Reading the interface of a minibinder against a TfoX domain

The binder covers a patch of strands and flanking loops on a TfoX N-terminal domain-containing protein from Planctomycetota. This surface mixes aromatic and aliphatic side chains with arginine and lysine. All structures and binding outcomes here are computed, not measured.

Target sequence: MAYNEEISSRIFRLLRRRKGLSGKKMFGGFAYLLHGNLCCGVRDDYLILRVGPDAYQQFLQSPHTREFAPAGRVMRGWVVVEQEGFEGEDDLQRLITQAVDFTLSLPPKDAA

The starting design is a helical minibinder of 89 residues: MTREEIRRLLRSVRLMRSIRNGFILAIMIADAISQLDPEDPDQRELIRIFRAFRRFLLRTGASPEQRREYRERHREFMRLVREYLRRHR

Backbone model:
Amino acid sequence: MAYNEEISSRIFRLLRRRKGLSGKKMFGGFAYLLHGNLCCGVRDDYLILRVGPDAYQQFLQSPHTREFAPAGRVMRGWVVVEQEGFEGEDDLQRLITQAVDFTLSLPPKDAA
Amino acid sequence: MTREEIRRLLRSVRLMRSIRNGFILAIMIADAISQLDPEDPDQRELIRIFRAFRRFLLRTGASPEQRREYRERHREFMRLVREYLRRHR
Repeated sequence: MAYNEEISSRIFRLLRRRKGLSGKKMFGGFAYLLHGNLCCGVRDDYLILRVGPDAYQQFLQSPHTREFAPAGRVMRGWVVVEQEGFEGEDDLQRLITQAVDFTLSLPPKDAA
Repeated sequence: MTREEIRRLLRSVRLMRSIRNGFILAIMIADAISQLDPEDPDQRELIRIFRAFRRFLLRTGASPEQRREYRERHREFMRLVREYLRRHR
């Protein structure tokens, strides 16, 4: 497996009561969706978060946070947070709340 | 599409070949779709190819059987995109 299951479990404990939540193992990580929209994921020991274009620049100023740029292509509205940035549960909760709020602002897709 | 747009799309598709994380690849495909015009009939065909593979990525898991299916579906996706680009130079 290519992700830290303790991190995905911490996220599940924050999200377990949300309607429309689904979690799935994917190739190279674990993903959470809300109403069929990708919200966040875990790869190795880091988070990939969908914060949206409005919050994007502000979240990039956060400690241990960087652009999500797979193969050198910057994916605006997405950030990577290193494990140091969410060691505290308050920090994790703040990060996940932003990703949830943005994702819930999107039109729902068909939940499987 | 313009010559510049085709070149940019080819570069994005080549980067997708090297991505082995299905979650990351689904994000990249959504971004590629956002750069296409759904009102252009030619581009609608490419959008359908992208969407079909993205739907597969979002429903599939990570078991050994599903990894084999992933590799097969990824290869077919790349073939369909290359065929499309060959027809629409």

Each variant makes one substitution in the running best, which at first is the starting design.

Problem: Is F23E, in binder helix 2, bad news for predicted binding?

Solution: Yes, predicted binding suffers. Binder F23 nestles among target residues including M26, A31, L38, I48 and W78, whereas the glutamate variant cannot be placed reliably. Burying a charge in this greasy patch is probably costly, and F23 stays.

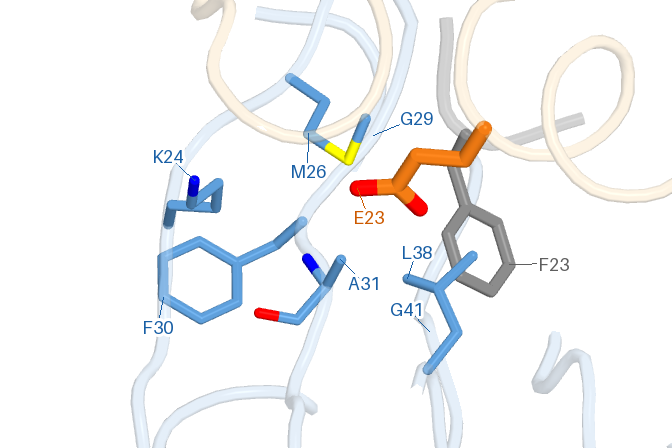
F23E is laid onto the earlier design's pose, with the old side chain gray, the new one orange, and target residues including M26, A31 and L38 blue. Each close-up shows one of several predicted models, with close polar atoms joined by dashes; the text follows the consensus of the predictions, so the two can differ.

Problem: Is modelled binding preserved, improved or reduced following F23D?

Solution: Reduced. Again no dependable bound arrangement emerges. Aspartate, also charged and shorter still, seems no better able to replace the ring, so the starting design stands.

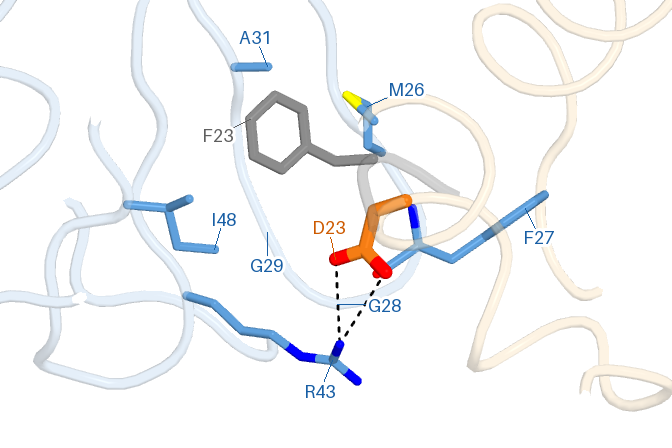
F23D is shown with target M26, F27, A31, R43 and I48.

Problem: Does T60V, in a binder loop, reduce the predicted hold on the target?

Solution: No, the predicted hold becomes far firmer. Threonine rests against target F27, while valine only grazes target M26 and F27. Elsewhere, binder L9 and S12 now meet target R73, and binder R20 meets target F27. Trading a hydroxyl for a methyl may help the whole binder settle differently, since the local contacts hardly explain the gain. T60V is carried forward.

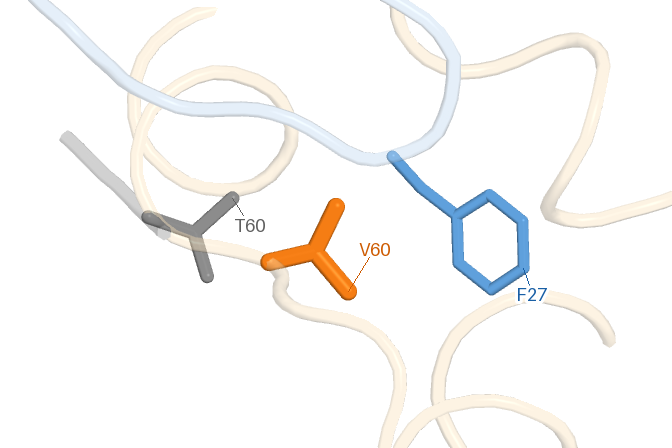
T60V is shown beside target F27.

Problem: Does F23Y undermine the modelled binding of the running best?

Solution: Yes, severely. Binder F23 now sits among target M26, G28 to A31, G41 to R43, and I48. Tyrosine hydrogen-bonds to the backbone of target F30 and V42 but loses contact with G28, G41 and I48. The added hydroxyl probably spoils a close fit, and F23 is kept.

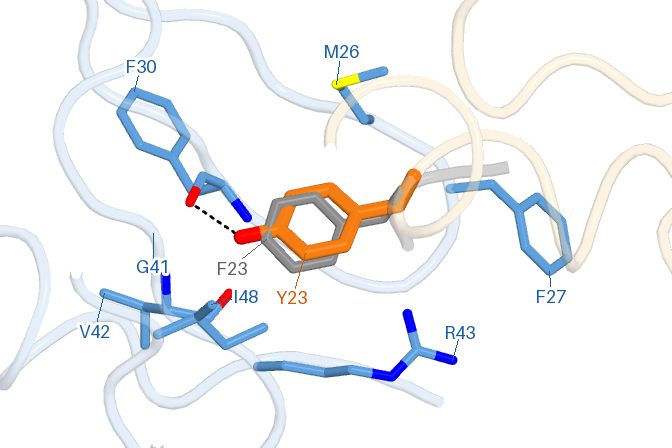
F23Y is shown with target F30, G41, V42 and I48.

Problem: Judge the D31V variant, in helix 2: does predicted binding drop?

Solution: Yes, it drops. Binder D31 forms a salt bridge with target R50 and a hydrogen bond with target W78. Valine still touches target M75 and W78 but makes neither polar link, which likely explains the loss. D31 stays.

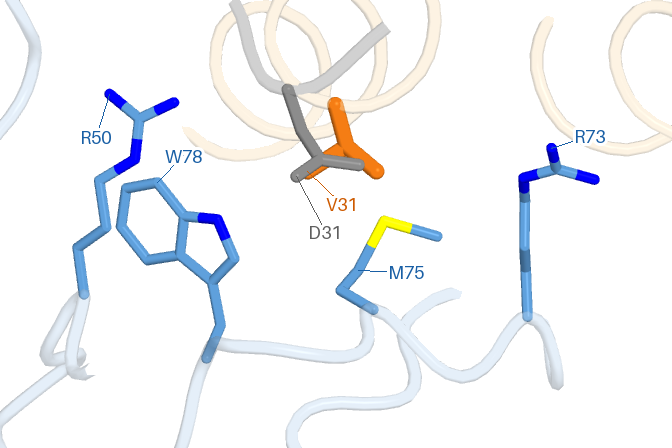
D31V is shown with target R50, R73, M75 and W78.

Problem: With L15N, in helix 1, is the binder expected to become less sticky?

Solution: Yes, less sticky in the prediction. Leucine brushes target A71, while asparagine finds no lasting partner. Binder A26 gains contact with target M26, but binder S12 leaves target R73. Asparagine suits helices poorly and may unsettle this one. L15 stays.

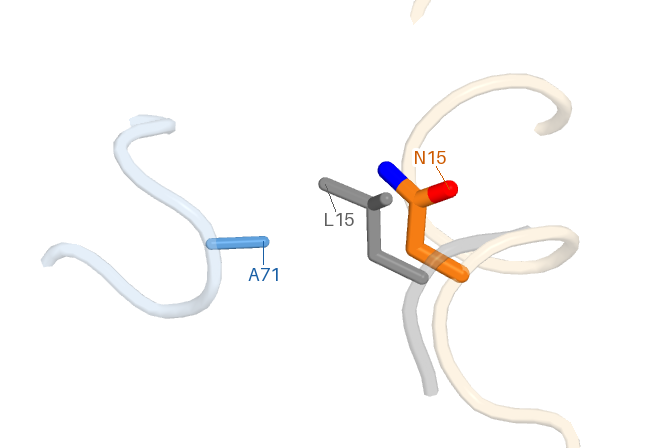
L15N is shown beside target A71.

Problem: Is R73Q, in the binder's helix 4, bad news for predicted binding?

Solution: No, it is neutral news. Neither arginine nor glutamine keeps steady contact with the target here, so the lost charge apparently matters little. The running best is unchanged.

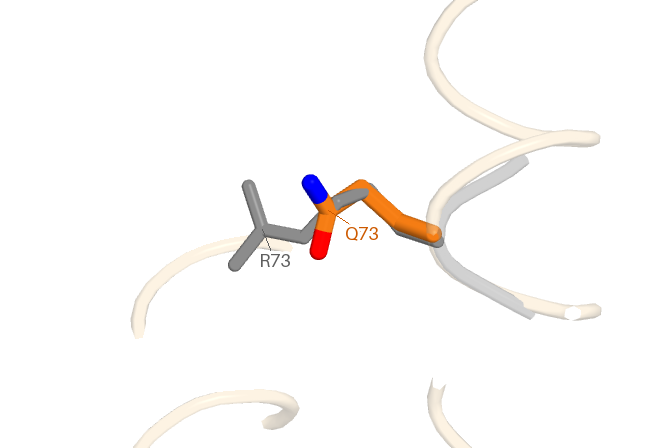
Binder R73Q is shown with no target residue close enough to draw.

Problem: Is computed binding preserved, improved or reduced following G22I, in helix 2?

Solution: Improved. Glycine only skims target M26, whereas isoleucine leans on target F27. Binder N21 gains a hydrogen bond to target R43, and binder M16 and A26 reach target A71 and M26 respectively, though binder R20 leaves F27. Added nonpolar contact and a steadier helix may both contribute. G22I is carried forward.

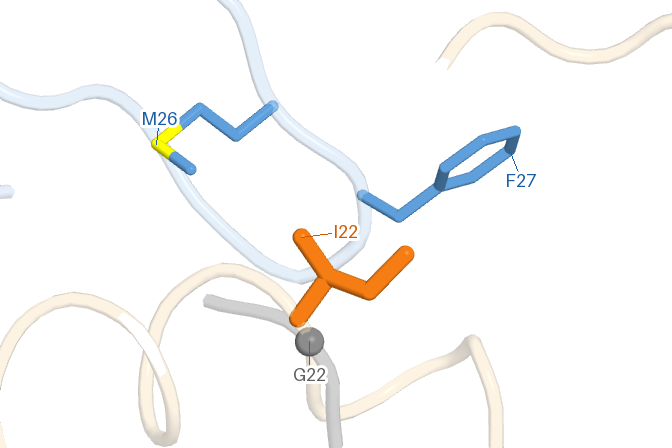
G22I is shown with target M26 and F27.

Problem: Does A30D, also in helix 2, loosen the binder's predicted hold?

Solution: No, the predicted hold becomes firmer. Alanine simply touches target L38. Aspartate keeps that contact, hydrogen-bonds to the L38 backbone and forms salt bridges with target R50 and K109. Binder I33 and S34 also engage K109, although binder D31 loses its bridge to R50. A negative charge appears well matched to this basic patch, and A30D joins the running best.

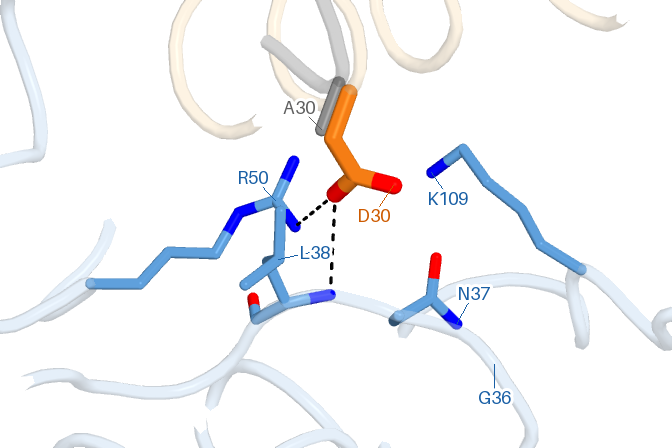
A30D is shown with target L38, R50 and K109.

Problem: Does R8K, in helix 1, undermine modelled binding?

Solution: No, it keeps pace. Both side chains are positive and make only glancing contact with target R73, so little changes. The running best retains R8.

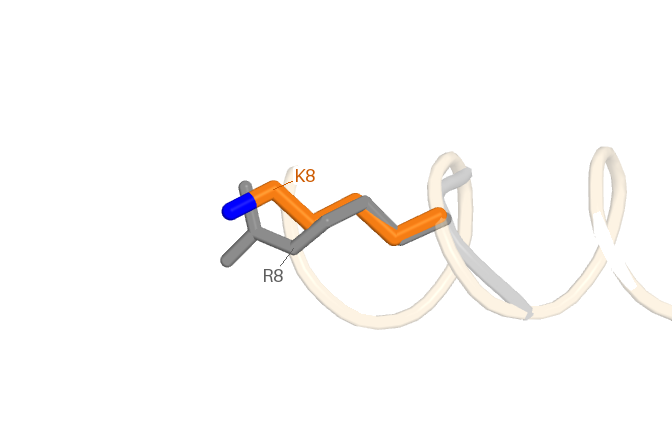
R8K is shown with no target residue near enough to draw.

Problem: Judge D31V with binder D30 now beside it: does predicted binding drop?

Solution: Yes, it drops. Valine keeps contact with target M75 but loses both the packing and the hydrogen bond with target W78. Binder F23 and I27 also shed contacts. D31 has no salt bridge to lose this time, which suggests that its bond to W78 matters in both settings. D31 stays.

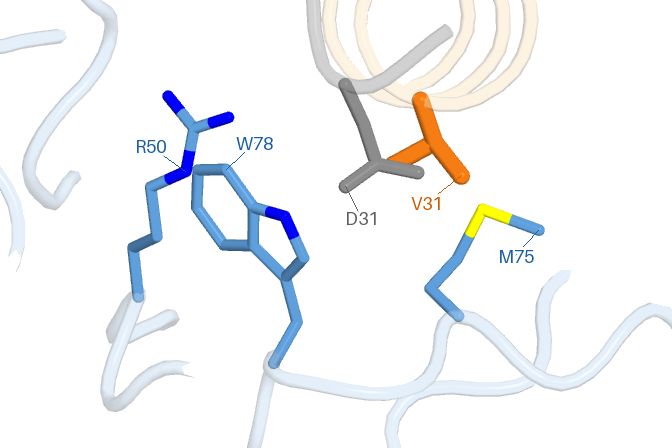
D31V is shown with target R50, M75 and W78.

Problem: With I33E, in helix 2, is the binder predicted to become less sticky?

Solution: No, about equally sticky. Glutamate lies against target K109 as isoleucine does, without forming a salt bridge, and binder R54 loses its hydrogen bond to target G36. A nearby opposite charge evidently guarantees no gain. I33 stays.

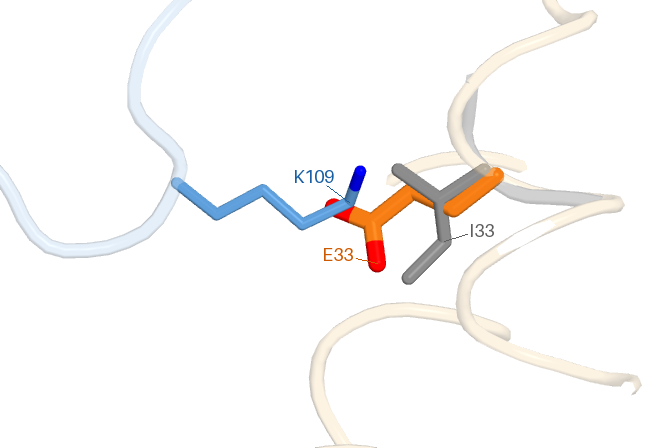
I33E is shown beside target K109.

Problem: Is R54F, in helix 3, bad news for computed binding?

Solution: No, the news is neutral. Arginine hydrogen-bonds to the backbone of target G36 and touches target K109. Phenylalanine gives up that bond but contacts target L33 and L38 as well as K109. With contacts also gained and lost elsewhere, the changes plausibly cancel. R54 stays.

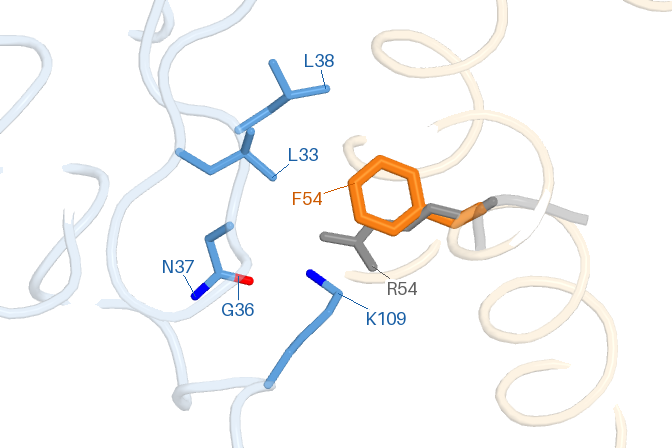
R54F is shown with target L33, G36, L38 and K109.

Problem: Is predicted binding preserved, improved or reduced following I27P, in helix 2?

Solution: Greatly reduced. Isoleucine fits against target L38, I48, F68 and W78, and proline no longer reaches I48. Binder L15, N21 and I22 lose contacts too, although binder R20 and D31 regain some. Proline lacks a backbone amide hydrogen and probably distorts the main interface helix. I27 stays.

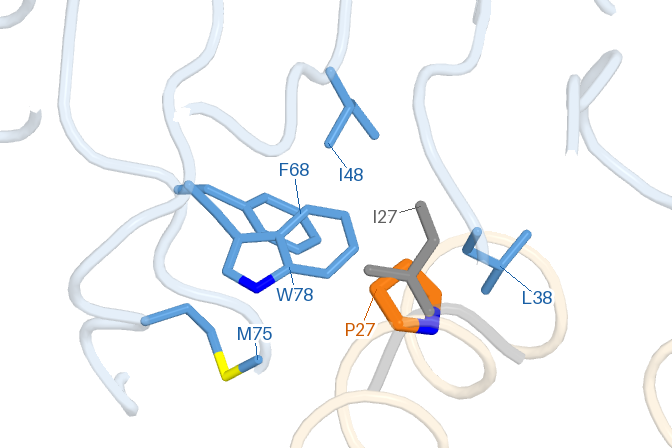
I27P is shown with target L38, I48, F68 and W78.

Problem: Does M16W, in helix 1, reduce the modelled hold on the target?

Solution: No, the modelled hold is essentially unaffected. Methionine touches target P70 and A71, tryptophan only P70. Binder S12 and R20 gain hydrogen bonds to the target backbone, while R20 loses its bond to target R43. The extra bulk seems to bring no net benefit, and M16 stays.

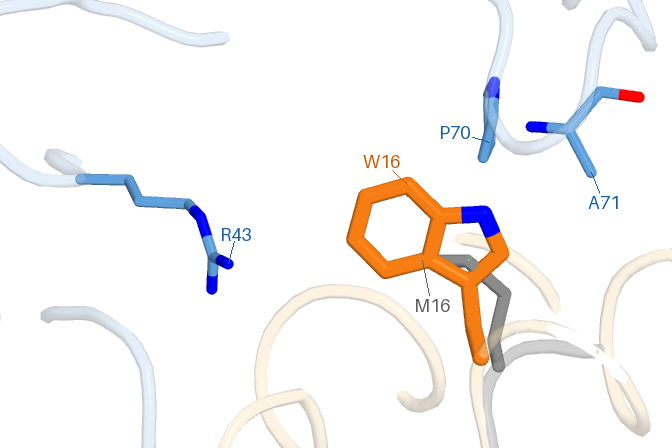
M16W is shown with target R43, P70 and A71.

Problem: Does R54Y undermine the predicted binding of the running best?

Solution: No, it keeps pace. Tyrosine preserves arginine's links to target G36 and K109 and adds contact with target L38. Binder R20 and N21 lose their hydrogen bonds to target R43, perhaps offsetting that addition. The substitution is not kept.

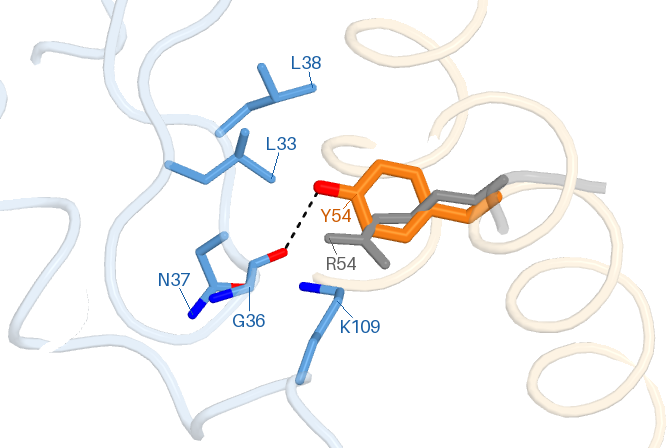
R54Y is shown with target G36, L38 and K109.

The best design overall carries G22I+A30D+T60V and is predicted to bind far better than the start, with a confidently modelled interface: MTREEIRRLLRSVRLMRSIRNIFILAIMIDDAISQLDPEDPDQRELIRIFRAFRRFLLRVGASPEQRREYRERHREFMRLVREYLRRHR

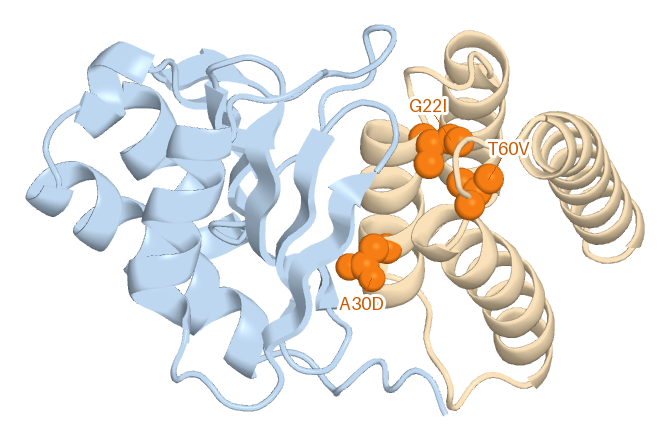
The final complex is shown with the target pale blue, the binder pale orange, and the side chains of G22I+A30D+T60V as orange spheres.

The predictions favor a binder whose helix 2 carries the interface. Its nonpolar part wants phenylalanine at 23 among target M26, A31 and I48, isoleucine at 27 against target F68 and W78, and isoleucine at 22 against target F27. Its polar part wants aspartate at 30 for target R50 and K109, and aspartate at 31 for target W78. Beyond that helix, valine is strongly preferred to threonine at binder position 60, and leucine fares better than asparagine at 15.

Binder positions 8, 16, 33, 54 and 73 tolerate the substitutions tried. The predictions argue against an acid or an added hydroxyl at 23, proline at 27, and trading the hydrogen-bonding side chain at 31 for valine.